Substitutions in a minibinder against a DUF7344 protein

The surface in question belongs to a DUF7344 domain-containing protein from Natronolimnobius. It consists of helices and adjoining loops bearing both nonpolar and charged side chains.

Target sequence: MNNQYGSIEDLEQATLDESIDDVLRLLAQPYVRTTIRTLYSRPDTTVEQIAVVTAGSVAVTDDHITTKEEFDEIQLHLYHATLPRLERYGWIDFDYEADTVTETGIPDPIYAFLGVDMDE

Starting minibinder, 89 residues: QPPEDIEERFDEMQKAFAAAAQTAPEEDDEKEEQFFELKEQLEDLIEELEEFEEEEEEEREEEREELRFMKRLAKAMIRFLARAGRRRR

Structure prediction before any mutation:
Amino acid sequence: MNNQYGSIEDLEQATLDESIDDVLRLLAQPYVRTTIRTLYSRPDTTVEQIAVVTAGSVAVTDDHITTKEEFDEIQLHLYHATLPRLERYGWIDFDYEADTVTETGIPDPIYAFLGVDMDE
Amino acid sequence: QPPEDIEERFDEMQKAFAAAAQTAPEEDDEKEEQFFELKEQLEDLIEELEEFEEEEEEEREEEREELRFMKRLAKAMIRFLARAGRRRR
């Protein structure tokens, strides 16, 4: 498969305040990728909506039917790990009382690297 | 345990949702038709789940809980598809 949607050099220019190694380590996490993809489509969304997208991606990757326990685990991981980490980067605003997530500063090269603007 | 054809139908719908969710939101008429068709298929699946839930008379509370979860997730997918996205940057 050929992935030509973005480059590491574009990421380095867009994330000058962050180590590129840290950014790549972040993007290697599947839940981070599905969260960012969801926010591109729905810049104002909820933890449940992100979890729905994440569960679908996992179901495809692992070729299995999502169980309630898996969905609950996804939501907990988003709530306690993924979303707080993205908020620390200044990329989202996570209101844990309302369970809402708003995109506030994800650089365009991050989206391009993940291929969200591509027809696949 | 839900019937295998319902489980296969749910698996198909979730995979179709995952594929649709990977693309950027657009004002493309063809994409909107695809979202609408998927939403209608999910609504049909929900009706089938409700019928099966009614036919599972008393036997298994756990089975009914599983069907309710499938309906919850299907409804959440419908909500995602109904908010045909606008990307603001």

All structures, and all verdicts on whether binding rises, falls or holds, are computed rather than measured. Each candidate is compared with the template, the best design so far. Substitutions are always in the binder, and target residues are marked as such.

Problem. The starting design has no reliable placement on the target. How does a candidate with A84I in helix 3 and R89P at the tail compare in predicted affinity?

Solution. It matches the template closely and is set aside. Its placement is equally uncertain.

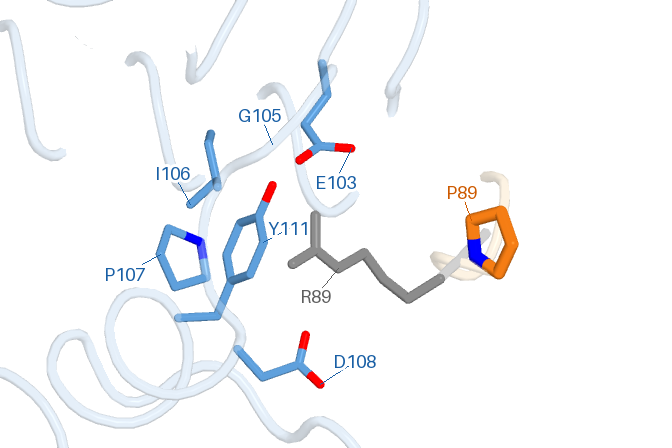
R89P near target P107, D108 and Y111, with the old side chain gray, the new one orange and target residues blue. The close-ups each come from a single predicted structure, whose polar contacts are dashed; a bond that most other predictions lack is treated as absent in the text.

Problem. Does D11E, lengthening an acid with no established partner in helix 1, favour predicted binding or disfavour it?

Solution. Neither, it seems, and the template stays. The charge is preserved and the pose remains unresolved.

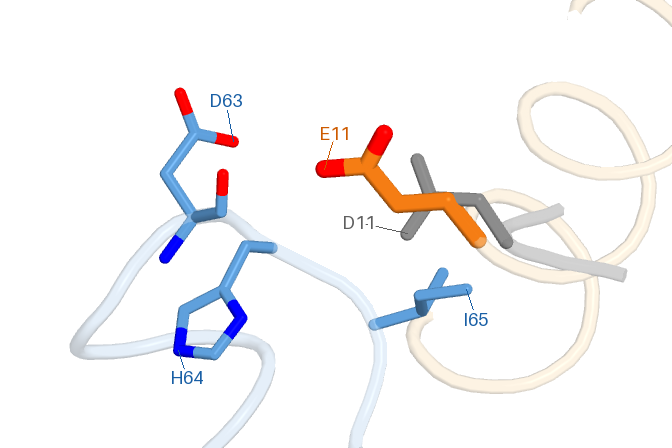
D11E beside target D63, H64 and I65.

Problem. What do D11H and, in helix 3, L73W do to predicted affinity, with neither position yet reliably placed?

Solution. They lower it and are dropped. Without a trustworthy pose, contacts cannot explain why.

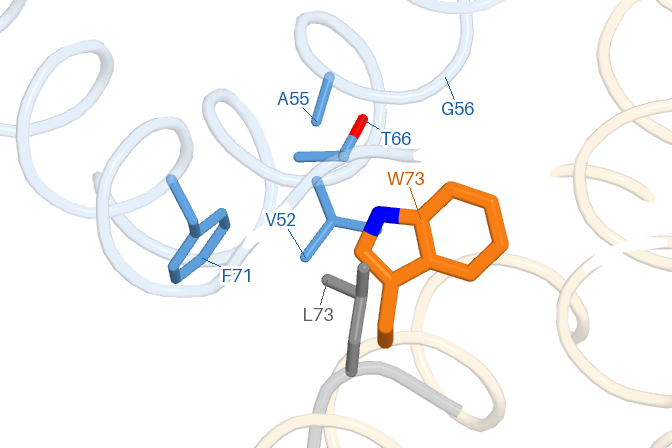
L73W with target V52, T66 and F71.

Problem. Loop residues P25 and E26 also lack established partners. How does P25L with E26N compare?

Solution. It is predicted to outperform the template and replaces it. A credible pose emerges, with L25 against target R37, T38 and S41, and N26 grazing target V116 through D119. Leucine's nonpolar bulk may help, as may removing a charge near target acids, but the effects are not separated.

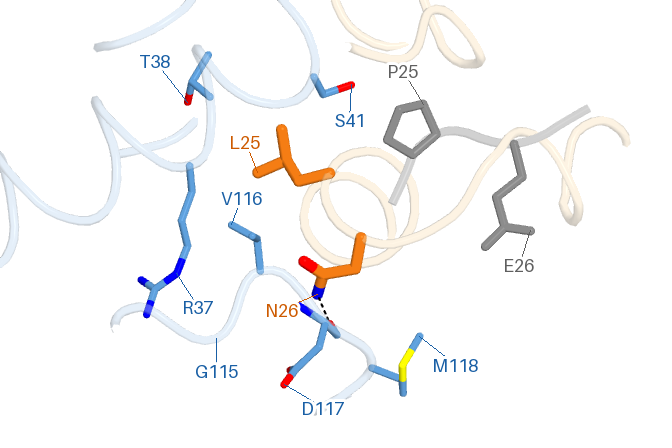
P25L and E26N near target R37, T38, S41 and V116, with the old binder laid onto the new pose.

Problem. Loop residue E27 brushes target M118, while F69 in helix 3 rests on target T66, T67, K68 and F71. Do E27M and F69L favour binding?

Solution. They disfavour it in the model and are rejected. The pose becomes uncertain, possibly because leucine cannot replace the broad aromatic face, though E27M may contribute.

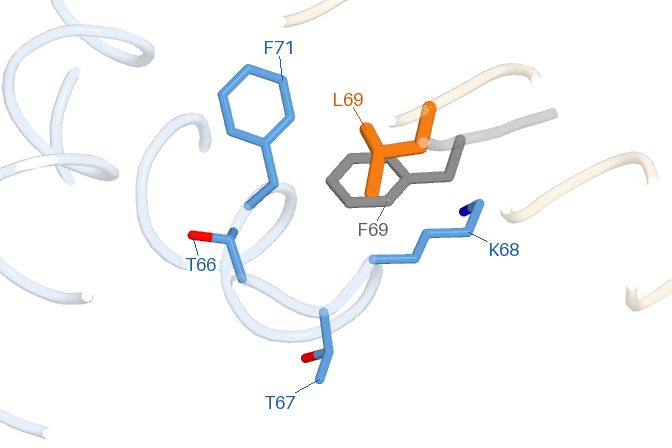
F69L with target T66, T67, K68 and F71.

Problem. D11 touches target I65 and lies near the like-charged target D63, while R88, in the tail, skims target Y40. What do D11A and R88A do to affinity?

Solution. They leave predicted affinity about unchanged and are not kept. A11 only grazes target I65, A88 has no lasting partner, and binder F80 leaves target Q49. Relief from repulsion may offset the lost contacts.

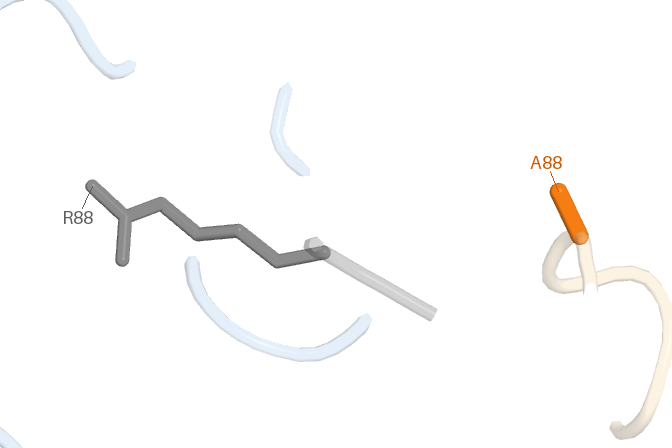
R88A, with the old binder laid onto the new pose and no target residue close enough to draw.

Problem. A76, in helix 3, touches target E48 and V52, and its backbone hydrogen-bonds to target Q49. How does A76K compare?

Solution. It beats the template in predicted affinity and is adopted. K76 forms a salt bridge with target E48 and reaches target F71 as well as V52, while binder L73 gains target T66. Lysine probably suits this spot because its hydrocarbon stem covers nonpolar surface while its tip meets the acid.

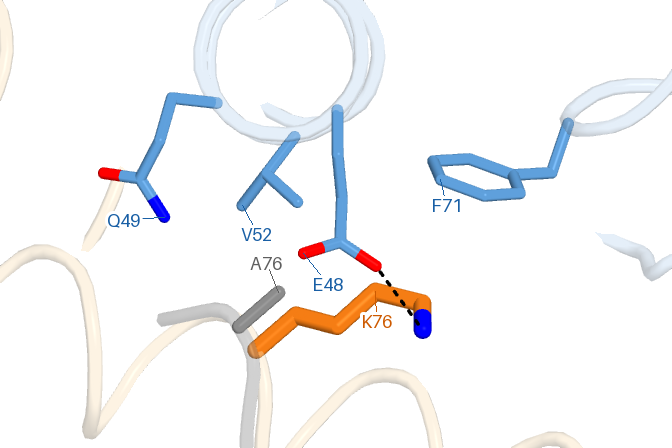
A76K with target E48, Q49, V52 and F71.

Problem. Q14, in helix 1, lies against target G56 and A59 and hydrogen-bonds to target T66, including its backbone. L73 touches target T66 and F71. Do Q14L and L73I favour binding?

Solution. They strongly disfavour predicted binding and are discarded. No dependable pose survives. Leucine cannot make glutamine's side-chain hydrogen bonds, and isoleucine branches closer to the backbone, so either could be responsible.

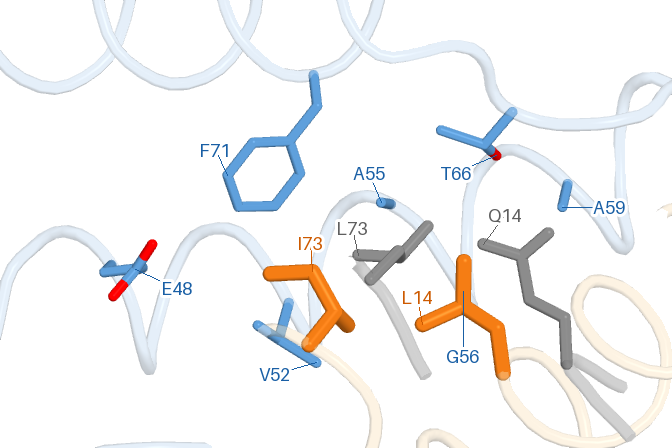
Q14L and L73I with target G56, A59, T66 and F71.

Problem. R79, in helix 3, forms a salt bridge with target E48. What does R79E do to affinity?

Solution. It lowers predicted affinity, so R79 stays. E79 merely brushes target Q49, while binder L73 loses target T66 and binder K76 loses target F71. Replacing attraction with repulsion probably loosens this stretch of helix.

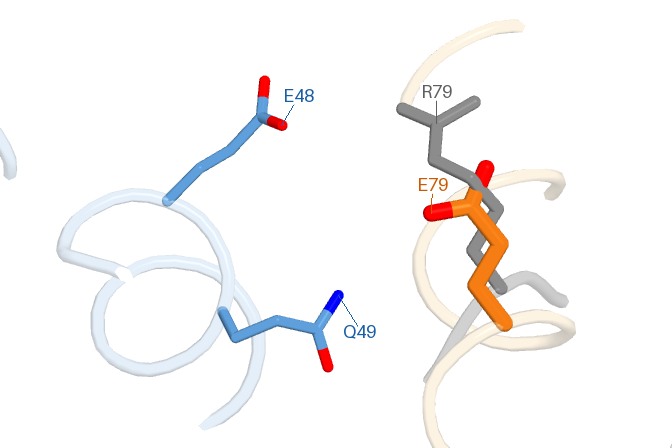
R79E with target E48 and Q49.

Problem. F10, in helix 1, leans on target I65, and R72, in helix 3, grazes target K68. How does F10L with R72N compare?

Solution. It falls short in predicted affinity and is dropped. L10 still meets target I65, but N72 has no steady partner and binder L73 loses target T66. Binder D11 gains contact with target H64 and a hydrogen bond to the target I65 backbone. These mixed changes single out no cause.

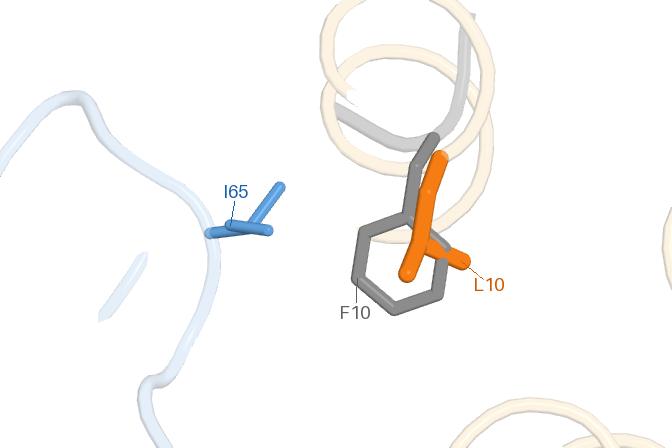
F10L beside target I65.

Problem. F69 and L73 both contact target T66 and F71, with F69 also covering target T67 and K68. Do F69M and L73Q favour binding?

Solution. They are predicted to disfavour it heavily, and the template stands. The placement becomes unreliable, plausibly because the pair removes a ring and puts a polar amide beside target F71.

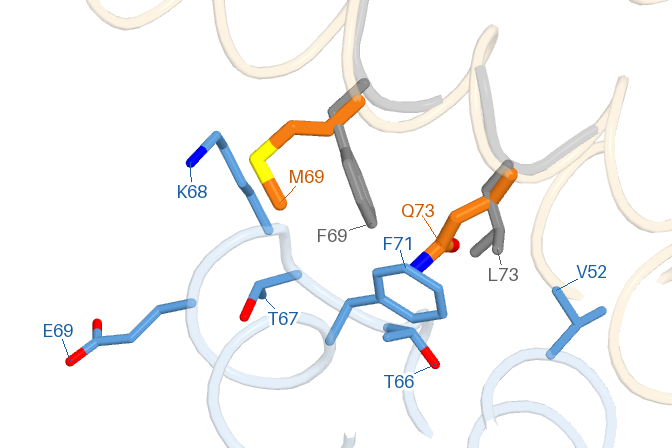
F69M and L73Q near target T66, K68 and F71, with the candidate laid onto the earlier pose.

Problem. E7, in helix 1, lightly touches target I65, and F69 retains its contacts around target F71. What do E7D and F69Y do to affinity?

Solution. They sharply lower predicted affinity and are rejected. The pose is again uncertain. Tyrosine's hydroxyl may fit poorly here. All three replacements of F69 accompany losses, suggesting a specific need for phenylalanine, although none is tested alone.

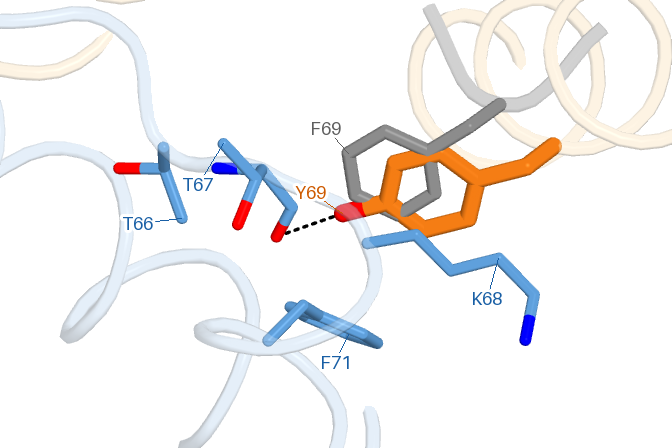
F69Y with target T66, T67, K68 and F71.

Problem. Loop residue E59 has no lasting target contact, and L73 meets target T66 and F71. How does E59L with L73M compare?

Solution. It is predicted to outperform the template and takes its place. L59 stays clear of the target, and M73 keeps only target F71. Binder Q22 gains target V53 and binder A24 gains target Y40, while binder Q14 loses target A59 and its bond to the target T66 backbone. Flexible methionine may let the helices settle differently, but E59L could also matter.

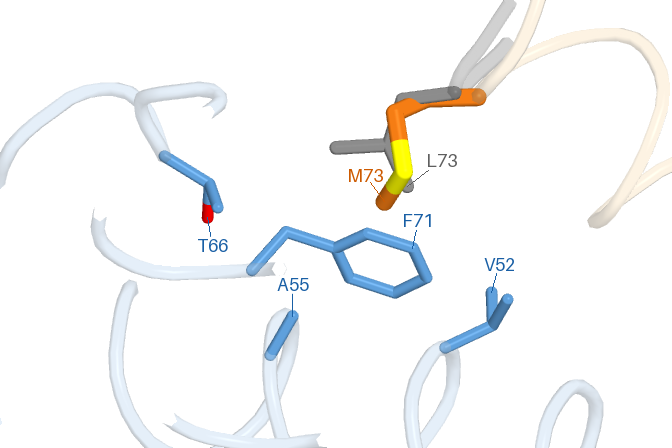
L73M with target V52, A55, T66 and F71.

Problem. D11 still touches target I65 near the acidic target D63. R83, in helix 3, contacts target R42 and forms a backbone hydrogen bond with it. Do D11H and R83Q favour binding?

Solution. They favour it in the model and enter the template. H11 lies along target D63, H64 and I65 and hydrogen-bonds to the backbones of target A59 and H64. Q83 hydrogen-bonds to target Q49. Binder Q14 recovers its lost contacts and binder Q22 bonds to target S57, though binder K15 loses a salt bridge with target D63.

Both substitutions trade a like-charge pairing for hydrogen bonding, which may explain the gain. D11H fared worse alongside L73W in the starting design, so context seems to matter.

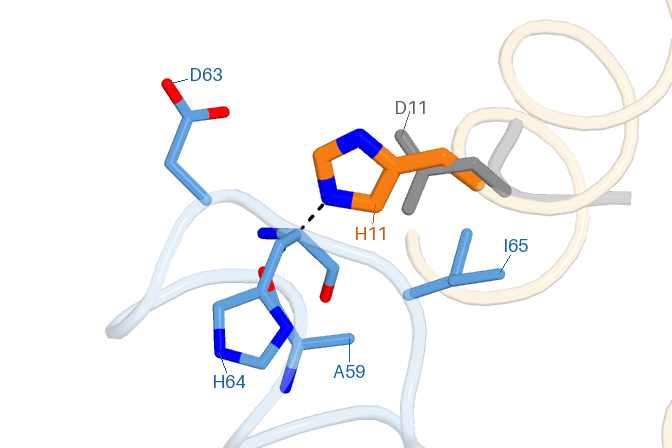
D11H with target A59, D63, H64 and I65.

Problem. M77, in helix 3, only brushes target V52. What does M77Q do to affinity?

Solution. It lowers predicted affinity and is not kept. Q77 still grazes target V52, but binder Q22 loses target T34, V53 and S57. Binder L25 gains target Y40 and binder M73 gains target V52. Methionine may help indirectly by holding the binder's helices in position.

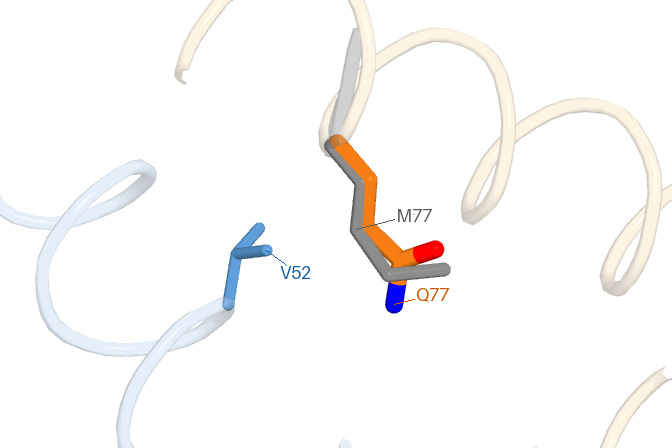
M77Q beside target V52.

Problem. F10 rests against target I65. How does F10Y compare?

Solution. It closely matches the template in predicted affinity, so F10 stays. Y10 preserves the contact, and binder A21 gains a backbone hydrogen bond with target S41. There is apparently room for a hydroxyl here.

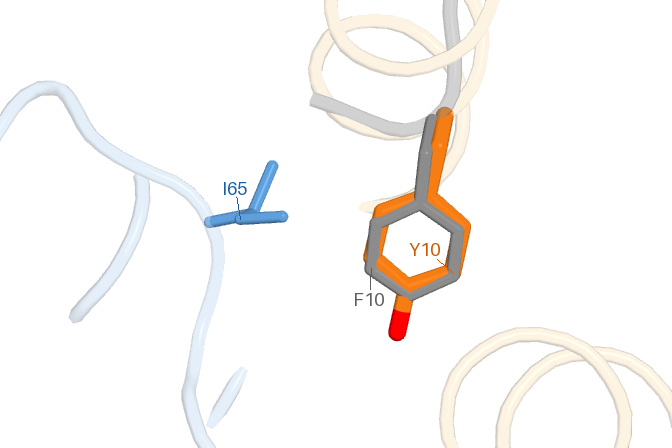
F10Y beside target I65.

The best design carries D11H, P25L, E26N, E59L, L73M, A76K and R83Q. It has a confidently modelled interface and is predicted to bind far better than the start.

Final sequence: QPPEDIEERFHEMQKAFAAAAQTALNEDDEKEEQFFELKEQLEDLIEELEEFEEEEEELREEEREELRFMKRMAKKMIRFLAQAGRRRR

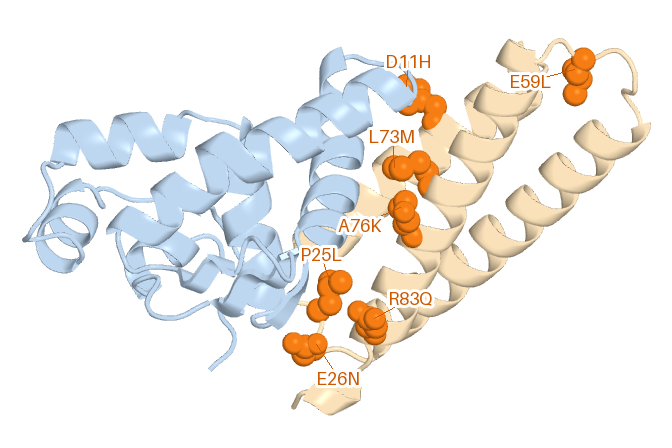
The final complex, with the target pale blue, the binder pale orange and side chains that differ from the start as orange spheres.

The predictions favour a binder that covers this surface with helices 1 and 3. In helix 1, they favour an aromatic ring at position 10 against target I65, histidine at 11 along the target D63 loop, and glutamines at 14 and 22 bonding to target T66 and S57. Binder F17, A21 and F80 supply nonpolar cover for target V53. The L25 and N26 pair accompanies the first credible pose, although neither is a main contact in the final model.

In helix 3, the predictions favour phenylalanine at 69 and methionine at 73 against target F71, positive side chains at 76 and 79 for target E48, methionine at 77, and glutamine at 83 for target Q49. They argue against an acid at 79 or glutamine at 77. On the less direct evidence of paired substitutions, they also discourage replacing F69, removing the amide at 14, or putting a polar, bulky or β-branched residue at 73.